Nanobody design against a DUF4440 domain-containing protein

Our target is a DUF4440 domain-containing protein from Colwelliaceae, possibly a single domain of it. The site spans helices, strands and loops, and offers both acidic and basic side chains.

Here is the target: MKIIKSILVMTLLLNISMSFNLHAHKNDKNEAKIETKNPVIETEAGKAITQFHQALKAGDKVTARALLADDVLIFEGGGVEKSADEYAQHHMLSDMKYLAEINTEVLDYQIKVFGDIAYAMSSSKSTGKYRGKDINSEGMETMVLQKIDGKWKIVHIHWSN

And here is our starting nanobody: AVQLQASGGGFVQPGGSLRLSCAASGFDVRYFSVGWFRQAPGKEREFVSAIRWGRGSTYYADSVKGRFTISRDNSKNTVYLQMNSLRAEDTATYYCAAVLYYGEFDESDYDYWGQGTQVTVSS

In silico complex, binder last:
């Protein structure tokens, strides 16, 4: 009975390797957060949004900056950044410090794609500790994206809470 | 180097008014939350008021609501605290503080602190 090949080896390989979880764990040393981003995964514009949020969470300035159009317009709290460089020099740094300590869960999400333009709206809940304080807050995000030179770029963000 | 300079304190009778100024240098006040805190002798420092970065949403301690008004002049890089209807219990050293973007009620939110300015309300 060759036997050894026996089914067991084959079974083990099939059961383990076909799971999605293997790829989700590579980046985080801590807990394996298998957060399925249901609606965002289904479009290329939505993937750009996910990559932007992941870059902010990870402190990856290069990736986050690259996903913004150079002349992105960002609104929050009555303030405006009028370029990706302006955001990257000030606001992004503050966001990255905050998001590194905080867990954010997307509550609702919609994206609509019309050729080379997309817009997305979402709400989220943030929890954790930041600077010794317990955080439990909700936020809202609207993004407009444009396909520029074959790549989806964020051209507008509105953040509120 | 980020610096904050608080000024405008003084002696005033109960019911009187003062305006405090917090002049900032080394940063653009548009991107910062700025708060006022006060400390009376023998007491802990307490929150008075704050103005958020951006559109300048404002916060007030319950004890000063309706009497104090915080404002910002971006062209002068300065935050003001207009104090009306002053009371003896408002006597304290007043400090301004700033932080990039995220600051609210707690002194631990703020990274940069000005020197205090004395406010004395006495009949």
């Amino acid at each position: 009975m060759k036997i050894i090949k026996s089914i067991l080896v084959m079974t083990l390989l099939l059961n383990i390797s076909m799971s999605f979880n293997l790829h989700a764990h590579k980046n985080d040393k801590n807990e394996a957060k298998i957060e399925t981003k249901n609606p965002v995964i289904e479009t290329e514009a939505g993937k750009a949004i996910t990559q932007f949020h992941q870059a902010l969470k990870a402190g990856d300035k290069v990736t986050a900056r690259a996903l913004l159009a150079d002349d992105v317009l960002i609104f929050e709290g009555g303030g405006v950044e009028k370029s990706a460089d302006e955001y990257a020099q000030h606001h992004m740094l503050s966001d990255m410090k905050y998001l590194a300590e905080i867990n954010t869960e997307v509550l609702d999400y919609q994206i609509k794609v019309f050729g080379d333009i997309a817009y997305a709206m979402s709400s989220s809940k943030s929890t954790g500790k930041y600077r010794g304080k317990d955080i439990n807050s909700e936020g809202m995000e609207t993004m407009v994206l444009q396909k520029i030179d074959g790549k989806w770029k964020i051209v507008h963000i509105h953040w509120s809470n | 180097a980020v610096q904050l300079q608080a000024s405008g304190g003084g002696f005033v009778q109960p019911g009187g008014s003062l305006r405090l100024s917090c002049a900032a240098s080394g940063f653009d006040v548009r991107y910062f939350s700025v708060g006022w805190f006060r400390q009376a002798p023998g007491k802990e420092r307490e929150f008075v008021s704050a103005i958020r970065w951006g559109r300048g949403s404002t916060y007030y301690a319950d004890s000063v609501k309706g009497r104090f008004t915080i404002s910002r002049d971006n062209s002068k890089n300065t935050v003001y605290l207009q104090m009306n209807s002053l009371r003896a219990e408002d006597t304290a050293t007043y400090y301004c503080a700033a932080v990039l973007y995220y600051g609210e009620f707690d002194e631990s939110d703020y990274d940069y602190w000005g020197q205090g300015t004395q406010v004395t309300v006495s009949s």

At the outset, the binder's CDR1 meets target E86 and H90, CDR2 lies near target G78, and CDR3 reaches from the helix around target S94 to R131 and K133. Numbering is sequential along each chain and follows no antibody scheme.

Every structure and every effect on binding here is computed, not measured. Each round makes swaps in the best binder so far, which we call the reference.

1. Under Y102H and G103P, predicted affinity goes down. In the reference, binder Y102 rests on target S94 and hydrogen-bonds to D95. The variant cannot be placed reliably, so we have no new contacts to read. Proline may restrict CDR3, but either swap could be responsible.

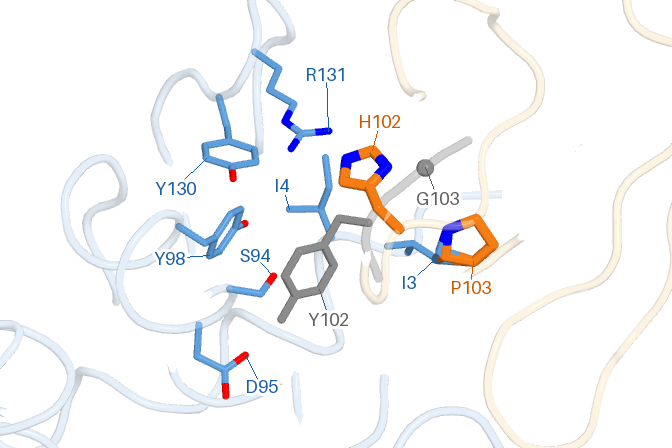
Y102H and G103P near target S94, D95 and Y98, with old side chains gray, new ones orange and target residues blue. Only one of the repeated predictions is pictured each time, with dashes for its possible hydrogen bonds; some don't hold up in repeat predictions, and the text doesn't count them.

2. Our model suggests that F32Y with L100Y hinders recognition of the target. Binder F32 has no stable contact, while L100 holds target S94 through packing and a backbone hydrogen bond. No dependable pose emerges afterward. Perhaps tyrosine is too bulky at 100.

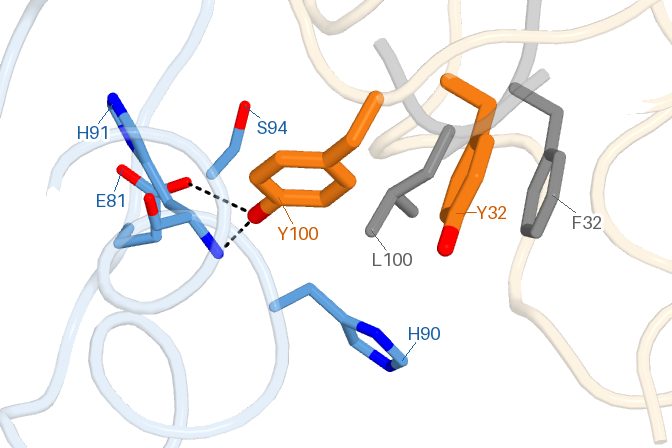
L100Y and F32Y with target E81, H90, H91 and S94.

3. Incorporating Y31R and D109G is expected to reduce affinity. Beforehand, binder Y31 hydrogen-bonds to target E86, and binder D109 forms a salt bridge with target K133. The new pose is uncertain. Arginine could in principle pair with E86, but glycine cannot replace that salt bridge.

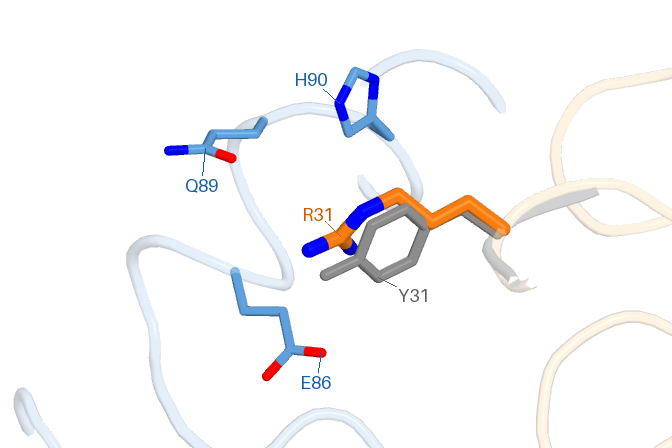
Y31R near target E86, Q89 and H90, with the old binder laid onto the new pose.

4. Under R55T and D111Q, modelled affinity falls. Binder R55 starts against target G78, and binder D111 pairs with target R131. Glutamine lacks the charge for that pairing, a plausible cost, though the variant's placement is too doubtful to tell.

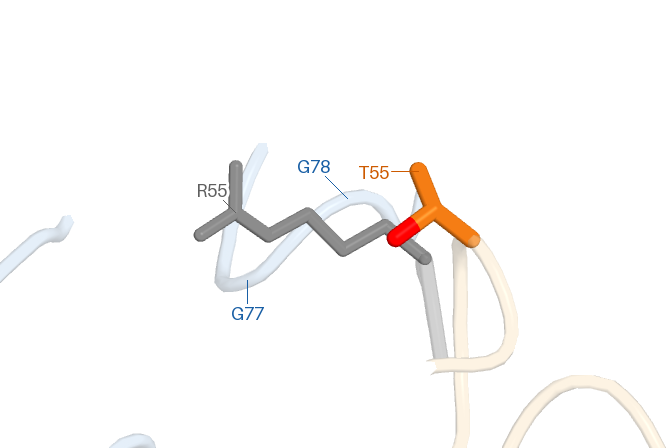
R55T beside target G77 and G78.

5. Our model suggests that F32Y with L100D enhances recognition, and this becomes the reference. Binder D100 still sits against target S94 and adds salt bridges to K97 and R131, while binder Y32 makes no lasting contact. The pose shifts, taking binder W53 off target G79 and H91 and onto G77. Round 2 also carries F32Y, so the difference between those variants lies at 100, where a small acid seems to suit the basic neighbors.

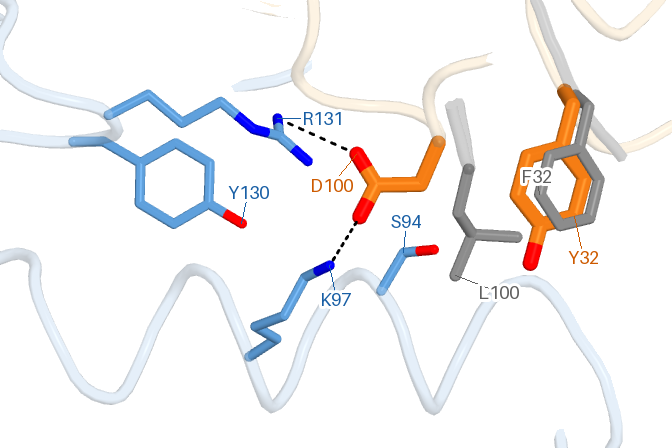
L100D and F32Y with target S94, K97 and R131, the old binder overlaid on the new pose.

6. Incorporating R55T and V99T is predicted to reduce affinity. Binder R55 has a backbone-to-backbone hydrogen bond with target G78; T55 also bonds to that backbone and touches target V80. Binder position 99 loses its faint contact with target R131. As the pose shifts, binder Y31 loses its bond to target E86 and binder W53 leaves target E76, which may outweigh the gains.

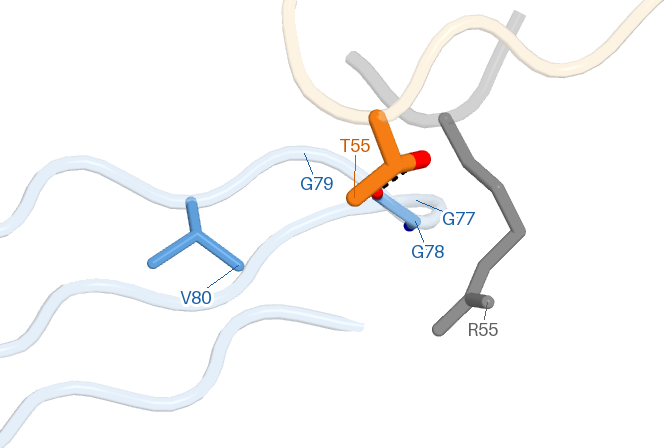
R55T along target G77, G78, G79 and V80.

7. Under V34L and D100Y, computed affinity drops. Binder position 34 has no regular contact either way. In a different pose, binder Y100 lies against target S94, D95 and Y98 and hydrogen-bonds to D95, but the salt bridges to K97 and R131 are gone. Aromatic packing appears a poor trade for the acid.

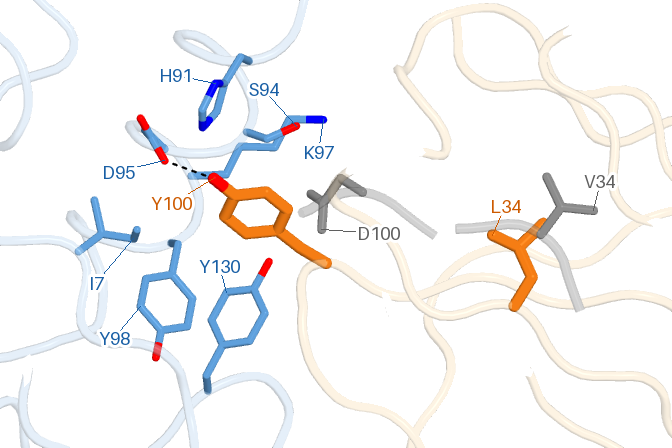
D100Y and V34L with target S94, D95, K97 and Y98.

8. Our model suggests that W53S with S108R hinders recognition. Binder W53 covers target E76 and G77, whereas serine holds on to neither. Binder R108 turns a glancing touch on target K133 into packing and bonds to the G132 backbone, but binder D100 loses target R131. Removing the broad ring may hurt, as may adding positive charge near a basic patch.

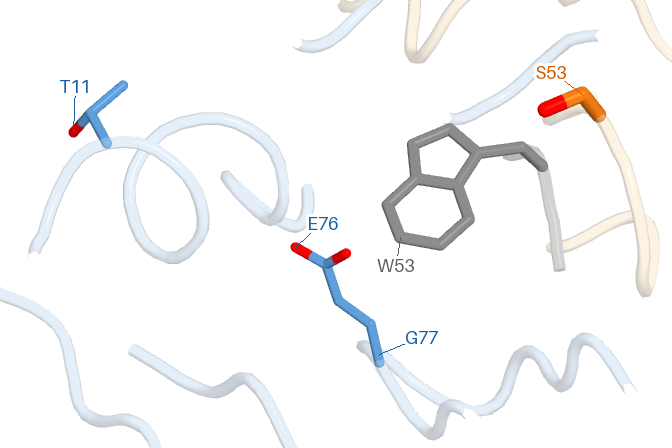
W53S with target T11, E76 and G77.

9. Incorporating V99A and F105Y is expected to lower affinity. Binder position 99 no longer grazes target R131, and position 105 keeps target M1 but loses I4. In the shifted pose, binder F47 leaves target M1 and binder D100 gains a bond to target Y130. Reduced hydrophobic contact is a possible explanation.

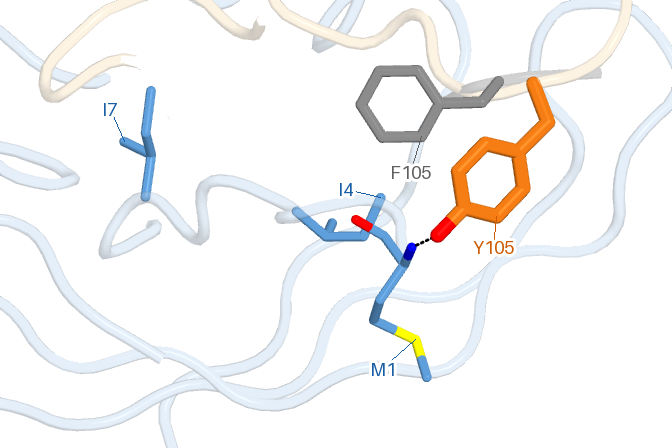
F105Y near target M1, I4 and I7.

10. Under R52Y and Y102R, predicted affinity declines. By now, binder Y102 nestles among target S94, D95, Y98 and Y130, hydrogen-bonding to D95. Arginine abandons them for backbone bonds with target S6. Binder Y52 gains packing on target G77, which probably cannot make up for the vacated aromatic patch.

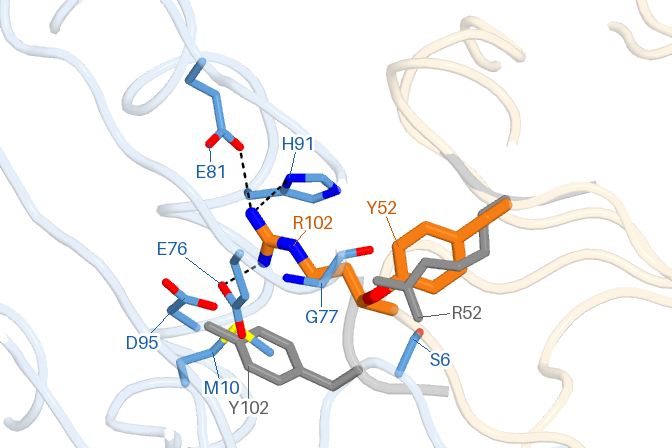
Y102R and R52Y with target S6, G77 and D95, the old binder overlaid on the new pose.

11. Our model suggests that Y31N with S33T enhances recognition, so both swaps carry forward. Binder N31 gives up tyrosine's bond to target E86 and only brushes H90, while position 33 still has no consistent contact. The pose shifts, and binder D100 gains a hydrogen bond to target S94 but loses its bridge to R131. These contacts do not readily explain the improvement.

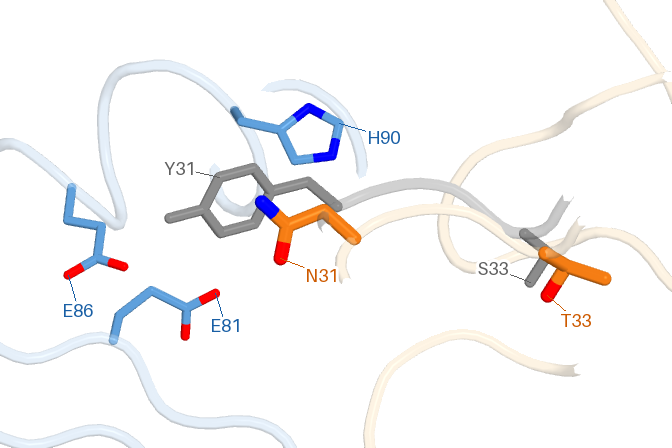
Y31N and S33T with target E81, E86 and H90.

12. Incorporating N31K and R55G is predicted to boost affinity, giving us a new reference. Binder K31 forms a salt bridge with target E86, leans on H90 and bonds to it through its own backbone. Binder G55 loses arginine's packing but keeps the backbone bond with target G77. The charge pair is an appealing explanation, although the swaps are not tested apart.

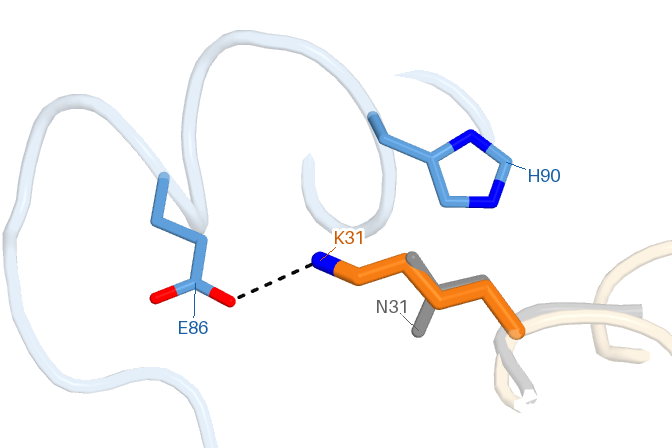
N31K beside target E86 and H90.

13. Under E104F and D109E, modelled affinity goes down. Binder position 104 loses its contact with target M1. Binder E109 keeps the backbone bond to target R131 but loses the salt bridge with K133. The charge at 109 is unchanged, so side-chain length may matter there.

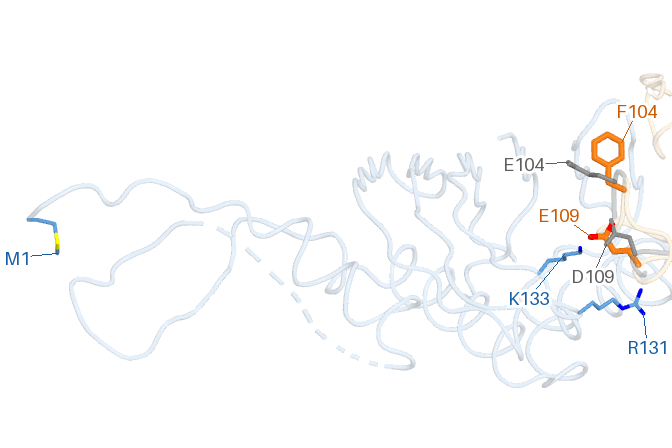
D109E and E104F with target M1, R131 and K133.

14. Our model suggests that Y102A with D106E severely hinders recognition. Binder E106 preserves both the packing and the salt bridge with target K133. Binder A102 loses everything tyrosine has with target S94, D95, Y98 and Y130, making it the likelier cause.

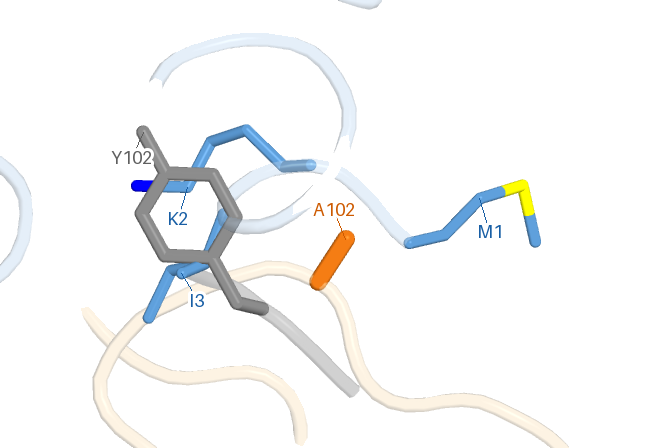
Y102A with target M1, K2 and I3, the old binder overlaid on the new pose.

15. Incorporating K31S and Y102G is expected to reduce affinity sharply. The swaps remove the lysine that pairs with target E86 and the ring that meets target Y98 and Y130. No trustworthy pose results, perhaps because the binder loses anchors in separate loops at once.

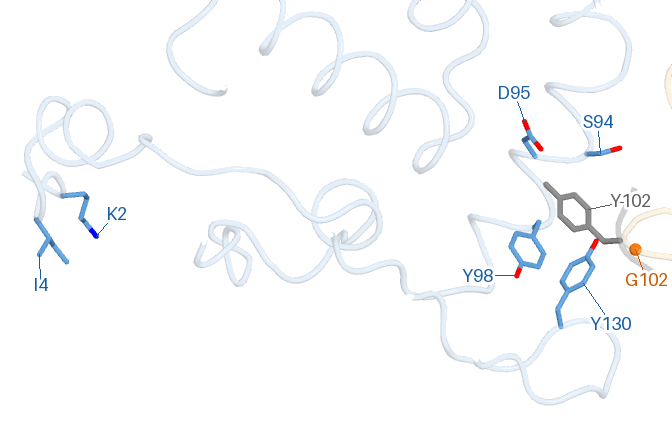
Y102G near target S94, D95, Y98 and Y130.

16. Under R52L and Y102D, computed affinity falls steeply. Binder L52 exchanges marginal contacts for packing on target I3. Binder D102 leaves tyrosine's patch for target K5, and binder D100 loses its bond to target S94. Aspartate offers no ring and may be repelled by target D95.

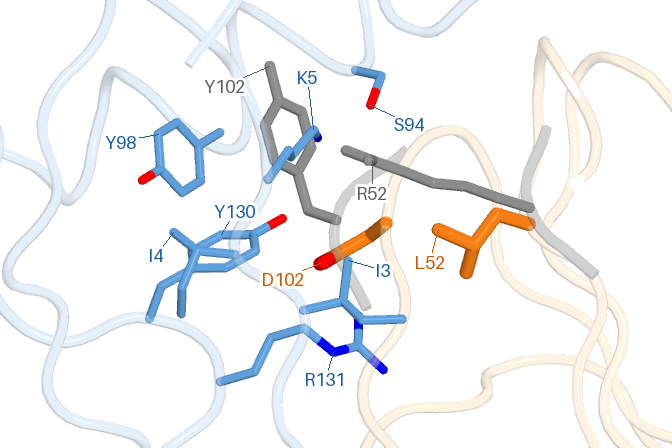
Y102D and R52L with target I3, K5, Y98 and Y130.

17. Our model suggests that K31Y with Y102H greatly hinders recognition. Binder Y31 replaces the salt bridge to target E86 with a hydrogen bond. Binder H102 keeps most of tyrosine's contacts but no longer packs against target D95. Binder Y32 and W53 also lose target H90 and G77, respectively. These modest changes only partly explain so large a drop.

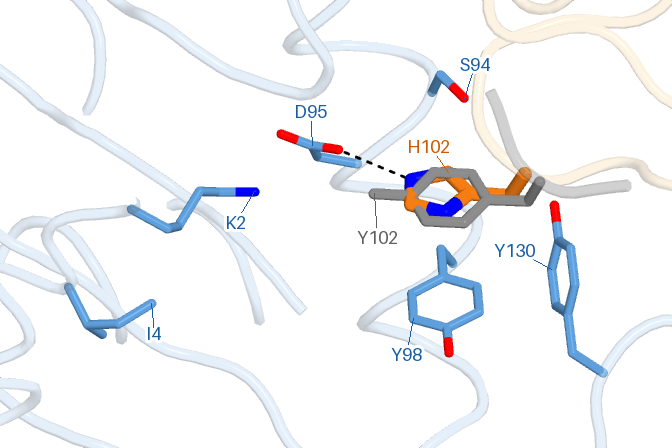
Y102H near target S94, D95, Y98 and Y130.

The best design overall comes from round 12. Relative to the start it carries Y31K, F32Y, S33T, R55G and L100D, and it is predicted to bind far better, with a confidently modelled interface.

Here is its sequence: AVQLQASGGGFVQPGGSLRLSCAASGFDVRKYTVGWFRQAPGKEREFVSAIRWGGGSTYYADSVKGRFTISRDNSKNTVYLQMNSLRAEDTATYYCAAVDYYGEFDESDYDYWGQGTQVTVSS

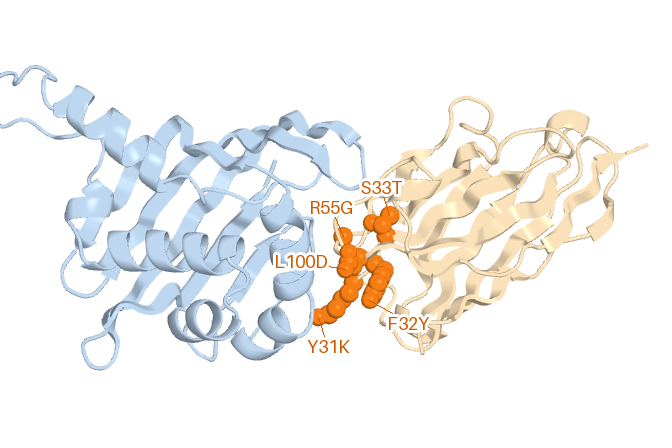
The whole final complex, with the target pale blue, the binder pale orange and side chains that differ from the start as orange spheres.

So what does this target want? The predictions favor tyrosine at binder position 102, lying against target Y98 and Y130 and hydrogen-bonding to D95. Every design replacing it fares worse, though always with a second swap. They also favor aromatic rings at binder 53, over target E76 and G77, and at binder 32 and 101, beside target H90.

Around those rings, the predictions favor complementary charge: lysine at binder 31 facing target E86, and aspartates at binder 106, 109 and 111 facing target R131 and K133. Aspartate also suits binder 100, where it ends up hydrogen-bonded to target S94, and glycine suffices for the backbone contact at binder 55. On the evidence of these paired swaps, the things to avoid are tyrosine at 100, threonine at 55, removing or lengthening the acid at 109, and giving up W53 or Y102.